A methionine at the very start of the target chain marks one end of this site, where side chains from the binder gather around it. The target is a short chain dehydrogenase-like proteobacteria domain-containing protein from Erythrobacteraceae, and the binder is a nanobody of 115 residues. Every structure and effect on binding here is a computed, presumably reasonable guess, and none has been measured.

Target sequence: MQHIVYIDALPKNALDAASKFSANWLPSIREQINAGDSYVLVLPDAAYDHADWRRAAIRDLARTYAPTRLNMISGGDDAAITSTQNYLSDAGGVTGQYLPLSRRGDS

Starting nanobody: QVQLVESGGGLVQAGGSLRLSCAASGFTFSRHQMYWYRQAPGKEREWVAAINSGGSTAEYADSVKGRFTISRDNAKNTVYLQMNSLKPEDTAVYYCYVLGEKHYWGQGTQVTVSA

Co-folded model of the target and the binder:
């Protein structure tokens, strides 16, 4: 089963966002992880300076829980998020990826 | 303050039906995948069903597949579990669940299926 975890809000500052993600969201996400399932984290849109902590977080999760697939997407409208979730559901080799989606019509 | 409030549980004979409801508040319900879990006496809590944010895709545990249907009404912030062809093995407390900043559980509703 593919699980979708929506993160409604994070601080705008990248250091604060990374800290809140690690302290408050990561423990509950880790407790949910089951072998044989896959996970997509949907994060709020953020400036490019969040990309490094987001890529590191999803890569660390994927390495820790292999062969469980875990991926992260951010931004985009509901249609772009849904399309990407459907892609990831069928993409058995895709894990540890951070996929920022555009809200400016580039989706 | 995320709140999940289950209702619709009760006592039913084997082969009967029940419909559970879960009223949700305190988060953007229409963006969240929603889950039903259950816990029988002396057993660990187990996953039953899940529904995506739009309601277009549902998944079920093998033990309930074909008998249970999860649905949602995003206008009413409510998720449902239609339980048909109930068996004594379905006897449990049923919980509505969402993963947010932490694990959010409802109080549960008791379902008892008599032979």
């Amino acid at each position: 089963m593919q699980h979708i975890v929506y993160i409604d809000a994070l601080p705008k500052n990248a250091l604060d966002a990374a800290s809140k993600f690690s302290a408050n969201w990561l423990p509950s996400i880790r407790e949910q992880i089951n072998a044989g399932d896959s996970y997509v984290l949907v994060l709020p849109d953020a400036a490019y300076d969040h990309a490094d902590w987001r890529r590191a977080a999803i890569r660390d999760l994927a390495r820790t829980y292999a062969p469980t697939r875990l991926n992260m997407i951010s931004g985009g409208d509901d249609a772009a998020i849904t399309s990407t979730q459907n892609y990831l559901s069928d993409a058995g080799g895709v894990t540890g990826q951070y996929l920022p989606l555009s809200r400016r019509g580039d989706s | 303050q995320v709140q999940l409030v289950e209702s619709g549980g009760g006592l039913v004979q084997a082969g009967g039906s029940l419909r559970l409801s879960c009223a949700a508040s305190g988060f953007t319900f229409s963006r969240h995948q929603m889950y039903w879990y259950r816990q029988a006496p002396g057993k660990e809590r187990e996953w039953v069903a899940a529904i995506n944010s739009g309601g277009s895709t549902a998944e079920y545990a093998d033990s309930v597949k074909g008998r249970f249907t999860i649905s949602r009404d995003n206008a009413k912030n409510t998720v449902y579990l239609q339980m048909n062809s109930l068996k004594p093995e379905d006897t449990a407390v049923y919980y509505c669940y969402v993963l947010g900043e932490k694990h959010y559980w409802g109080q549960g509703t008791q379902v008892t299926v008599s032979a």

Numbering runs sequentially along each chain and follows no antibody scheme. Target M1 leads into a strand, Q2 to Y6, which the binder's CDR1 lies along, while CDR3 reaches a helix carrying target N24, W25, S28, E31 and Q32. All edits are in the binder.

Round one tries Q33R in CDR1, where the glutamine hydrogen-bonds to the backbone of target Q2 and rests against H3 and I4. The prediction is binding sharply down from the starting design, which stays in place. No reliable complex emerges, probably because arginine is too long for a position so close to the strand.

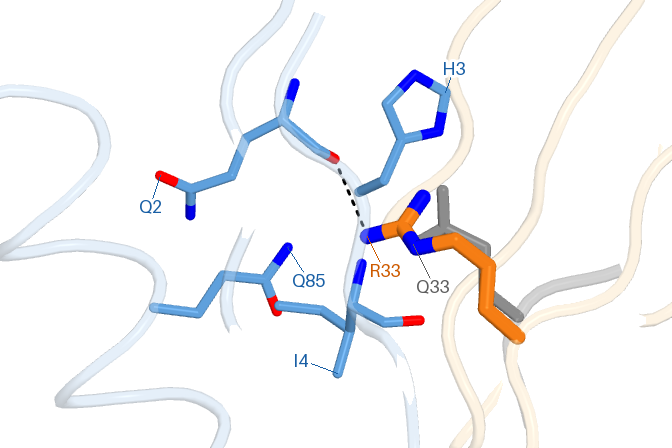
Q33R, with the old side chain in gray, the new one in orange, and target Q2, H3, I4 and Q85 in blue. Here and below, any dashes link polar atoms that lie close in one sampled model; the discussion ignores those that don't recur across predictions.

Round two pairs T28S in CDR1 with S53G in CDR2. The threonine only grazes target D8, and the serine has no lasting partner. The variant is predicted to bind more tightly than the start, so both edits are carried forward. Neither position gains a contact, and binder A50 slips off target M1. The contacts do not explain the gain, and neither edit can be credited alone.

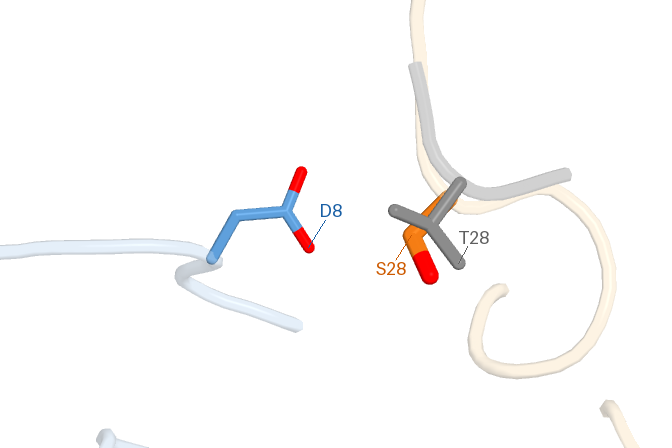
T28S beside target D8.

Round three makes L99Q in CDR3, where the leucine sits between strand and helix against target V5, S28 and Q32. Predicted affinity improves, and this becomes the best design so far. The glutamine still leans on target V5 and Q32 and adds hydrogen bonds to S28 and Q32. An amide likely suits this partly polar groove because it fills the space while pairing with the helix.

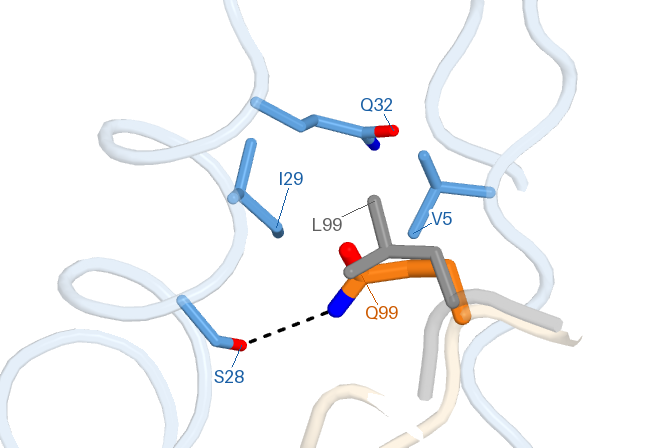
L99Q among target V5, S28, I29 and Q32.

Round four tries H103N in CDR3. The histidine lies against target S28, E31 and Q32, hydrogen-bonding to E31 and the backbone of S28. Carrying H103N, the binder is modelled as impaired relative to the best design so far. Asparagine keeps both bonds but no longer packs against target E31, and binder Q99 loses its hold on target Q32. Some contacts form nearby, but they apparently fail to make up for the ring and the arrangement it supports.

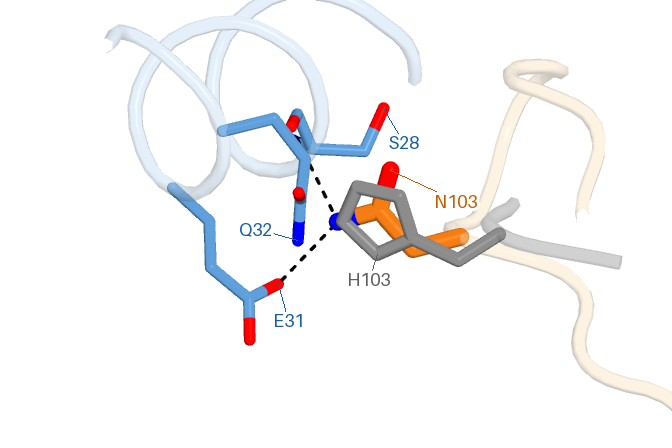
H103N with target S28, E31 and Q32.

Round five combines R31E in CDR1 with G100S in CDR3. The arginine rests on and hydrogen-bonds to target Y6 and forms a salt bridge with D78, while the glycine just brushes target W25 and S28. In the prediction, the pair seems strongly unfavorable to binding, and the binder's placement becomes uncertain. A carboxylate facing target D78 would plausibly be repelled, though the serine may contribute too.

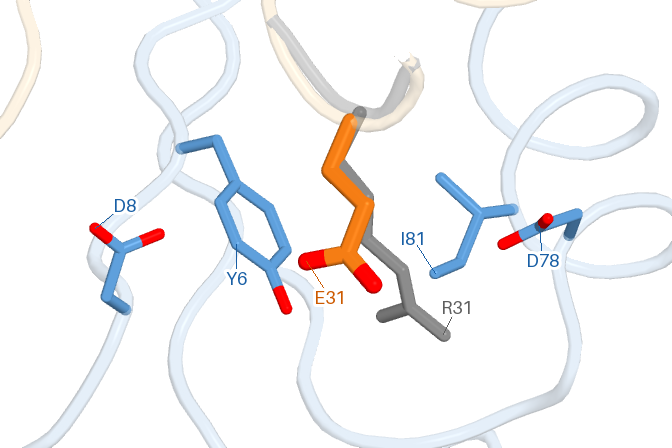
R31E, laid onto the earlier design's pose, with target Y6, D8, D78 and I81.

Round six makes Y35F in CDR1, where the tyrosine contacts target M1 and H3 and hydrogen-bonds to H3. The edit is expected to weaken binding. Phenylalanine keeps the packing and loses that bond, although binder Q33 gains one to the backbone of target I4. This suggests that an aromatic ring here does better with a hydroxyl to offer the histidine.

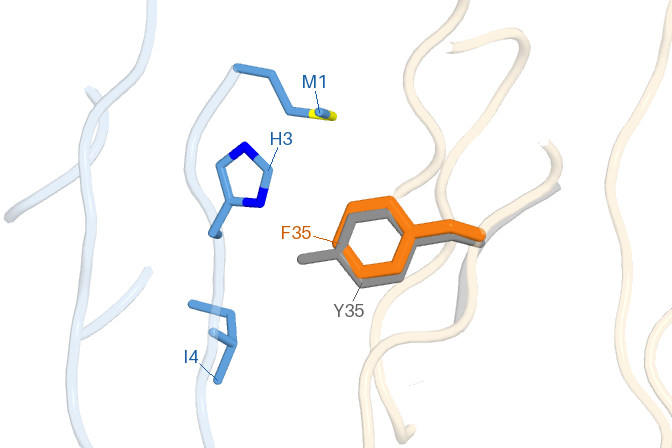
Y35F next to target M1, H3 and I4.

Round seven tries Q33Y, replacing the glutamine that bonds to the backbone of target Q2 and touches I4. Computed binding falls far below that of the best design so far. There is no trustworthy pose to inspect, but a rigid ring probably cannot fit where the amide meets the strand.

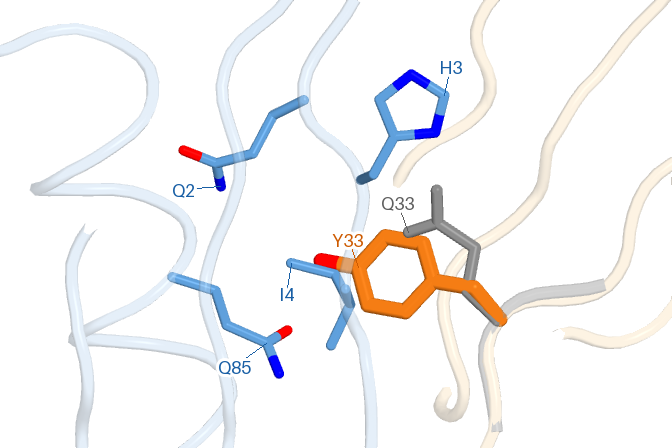
Q33Y, superimposed on the earlier design's pose, with target Q2, H3, I4 and Q85.

Round eight makes Q99S, shortening the side chain that touches target V5 and bonds to S28 and Q32. The variant is predicted to bind much less tightly. Serine keeps only the bond to target Q32, and a backbone bond to target S28 shifts from binder E101 to G100. Polarity alone is apparently insufficient: leucine and glutamine both reach target V5, and serine does not.

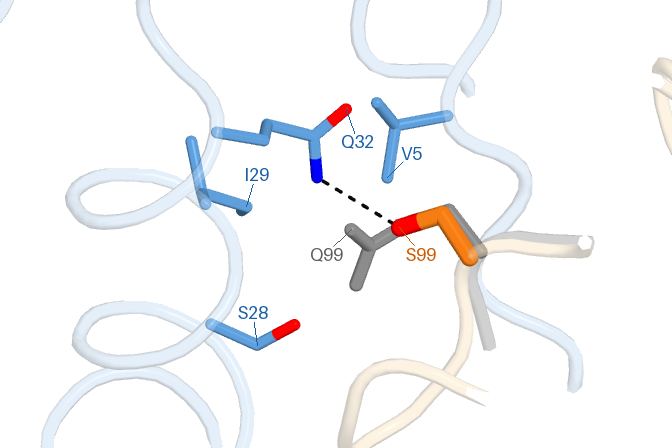
Q99S among target V5, S28, I29 and Q32.

Round nine joins S56D in CDR2 to G100N. The serine makes only glancing contact with target T82, as the glycine does with target W25 and S28. Predicted affinity is compromised. The aspartate stays marginal, the asparagine settles against target W25, and binder A50 regains target M1. However, hydrogen bonds from binder Q99 to target Q32 and from binder E101 to target N24 disappear. A side chain at position 100 may disturb CDR3, but the two edits are not separated.

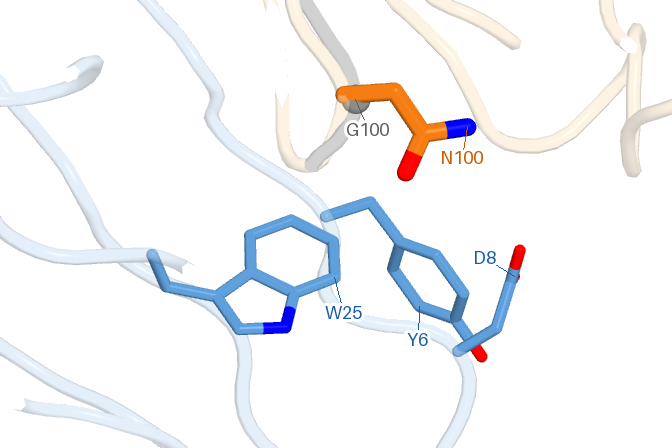
G100N with target Y6, D8 and W25.

Round ten puts Y97L and G100D into CDR3. The tyrosine skims target Q32, and the glycine lies just within reach of target W25 and S28. With both edits, the binder is modelled as severely impaired and finds no convincing position on the target. Losing the glycine's flexibility could be responsible, as could losing a ring that may support the loop.

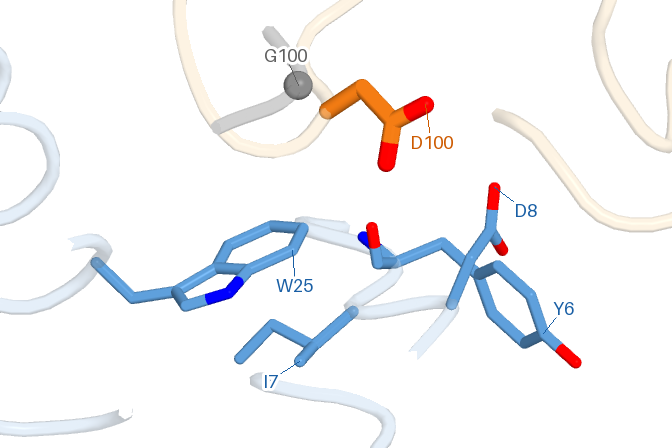
G100D with target Y6, I7, D8 and W25.

Round eleven combines Y35L with E59T in CDR2. Both original residues touch target M1, and the tyrosine also packs and bonds with target H3. Together the edits appear highly unfavorable to predicted binding. The complex is too uncertain to read contacts from. Changing two neighbors of the methionine at once may undo its seat, but the share of each edit is unknown.

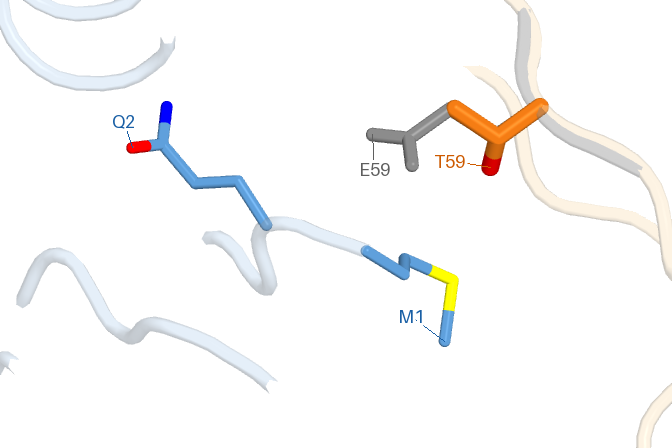
E59T, laid onto the earlier design's pose, beside target M1 and Q2.

Round twelve tries R31H with T57A in CDR2. The arginine engages target Y6 and D78, while the threonine scarcely reaches target N86. The pair is expected to weaken binding. Histidine keeps the contacts with target Y6 but offers D78 a hydrogen bond in place of the salt bridge. Alanine makes no stable contact, and binder Y35 comes away from target M1. The lost charge pair is a plausible cause, though it is not tested alone.

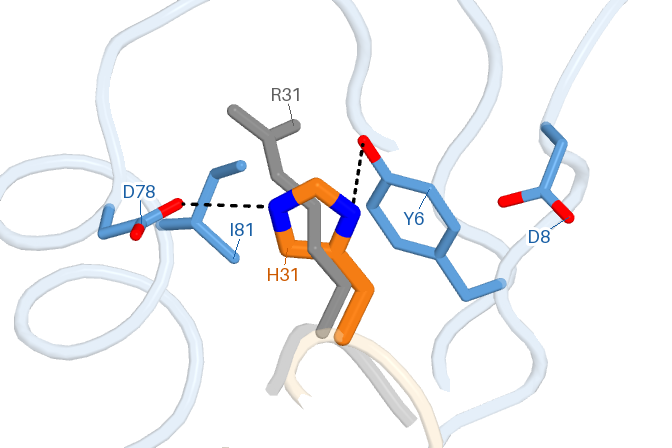
R31H with target Y6, D8, D78 and I81.

Round thirteen makes E101S in CDR3. The glutamate hydrogen-bonds to target N24, lies against W25 and uses its own backbone to bond to S28. Predicted binding is down from the best design so far. Serine keeps the latter two contacts but loses target N24, and binder Q99 loses its bond to target Q32. The position seems to need a longer polar side chain.

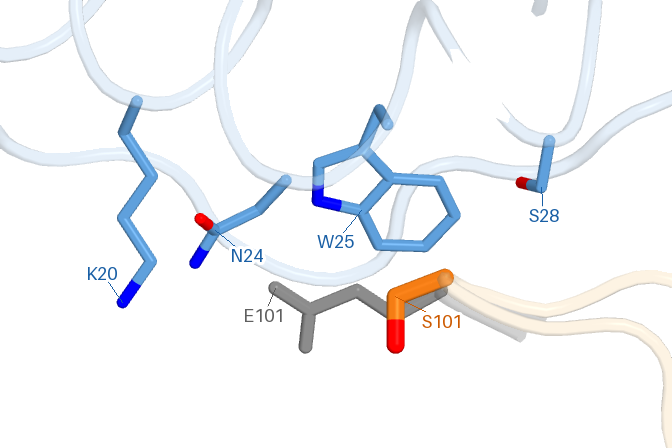
E101S facing target K20, N24, W25 and S28.

Round fourteen tries E101L on the same glutamate, with its links to target N24, W25 and S28. This complex is computed to be far less tight than that of the best design so far. Leucine rests on target N24 and W25 but makes neither hydrogen bond, and binder H103 stops packing against target S28. Nonpolar bulk appears to be a poor substitute for hydrogen bonding on this face of the helix.

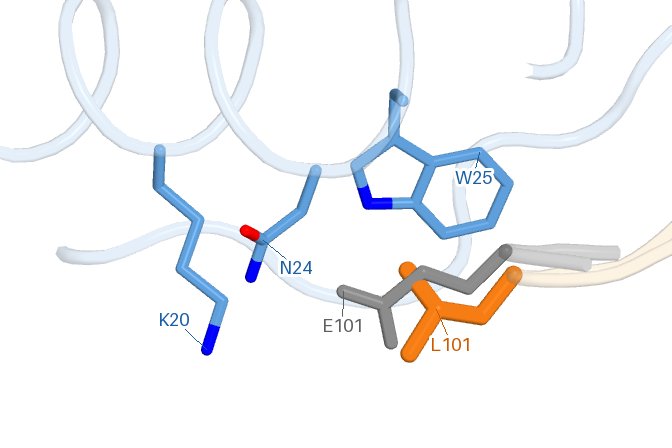
E101L facing target K20, N24 and W25.

Round fifteen makes Q33F, again at the glutamine that meets target I4 and the backbone of Q2. Predicted affinity is badly compromised, with no dependable pose. Arginine, tyrosine and phenylalanine all fare alike here, which suggests that the strand leaves little room and favors an amide.

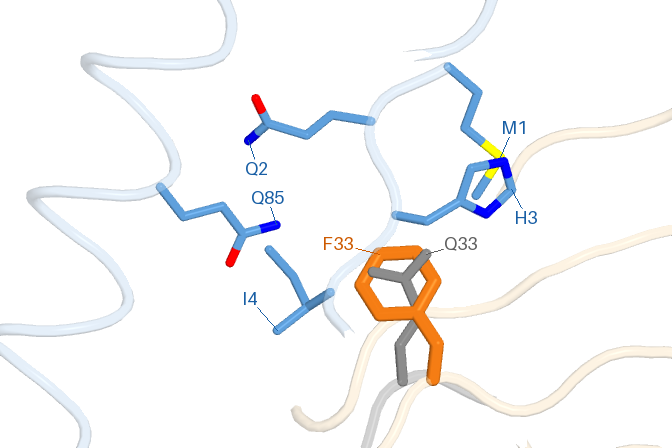
Q33F with target M1, Q2, H3, I4 and Q85.

Round sixteen tries Y35I, replacing the tyrosine that lies against target M1 and H3 and bonds to H3. Carrying it, the binder is predicted to improve on the best design so far, and the edit is kept. Isoleucine touches only target M1, but binder Q33 now contacts target H3 and bonds to the backbone of I4, and binder A50 returns to target M1. Binder H32 gives up a bond to the backbone of target Y6. A compact side chain may let its neighbors settle against the strand, whereas phenylalanine drops the hydroxyl and keeps the bulk. The new bond to target I4 cannot be the whole reason, since Y35F also has it. Leucine was tried only alongside E59T, so it is unclear whether isoleucine's particular shape matters.

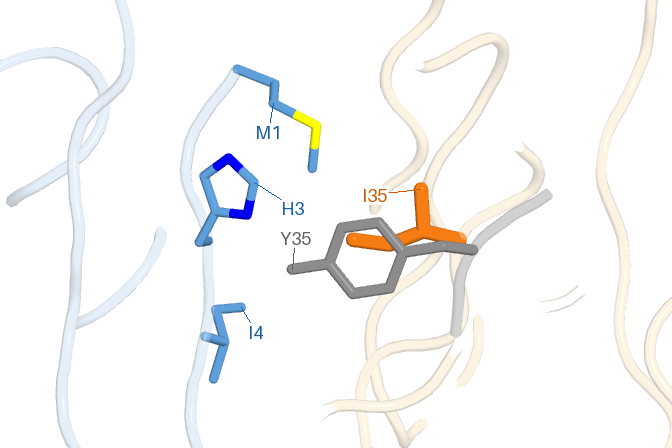
Y35I next to target M1, H3 and I4.

The best design overall carries T28S, Y35I, S53G and L99Q. It is predicted to bind far better than the start, and its interface is modelled with confidence.

Final sequence: QVQLVESGGGLVQAGGSLRLSCAASGFSFSRHQMIWYRQAPGKEREWVAAINGGGSTAEYADSVKGRFTISRDNAKNTVYLQMNSLKPEDTAVYYCYVQGEKHYWGQGTQVTVSA

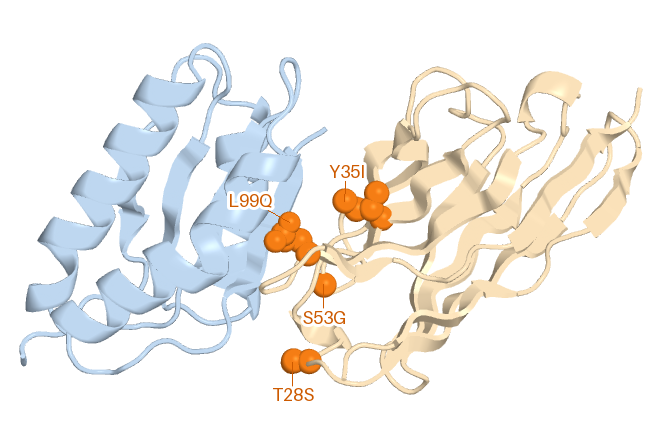
The whole final complex, with the target in pale blue, the binder in pale orange and the side chains that differ from the start as orange spheres.

Along the target's strand, the predictions favor glutamine at binder position 33, bonding to the backbone of target Q2 and I4. They favor isoleucine at 35, which joins binder W47, A50 and E59 around target M1. Arginine at 31 lies on target Y6 and pairs with D78, and it looks worth keeping, although it was only changed together with other residues.

Along the helix, they favor polar side chains long enough to pack as well as hydrogen-bond: binder Q99 against target V5, S28 and Q32, binder E101 by target W25, and binder H103 by target S28 and E31. The changes to avoid are large residues at 33, phenylalanine at 35, smaller side chains at 99, 101 or 103, and leucine in place of the polar residues at 99 or 101. Glycine remains the safer choice at 100, since every paired edit that replaced it lowered predicted binding.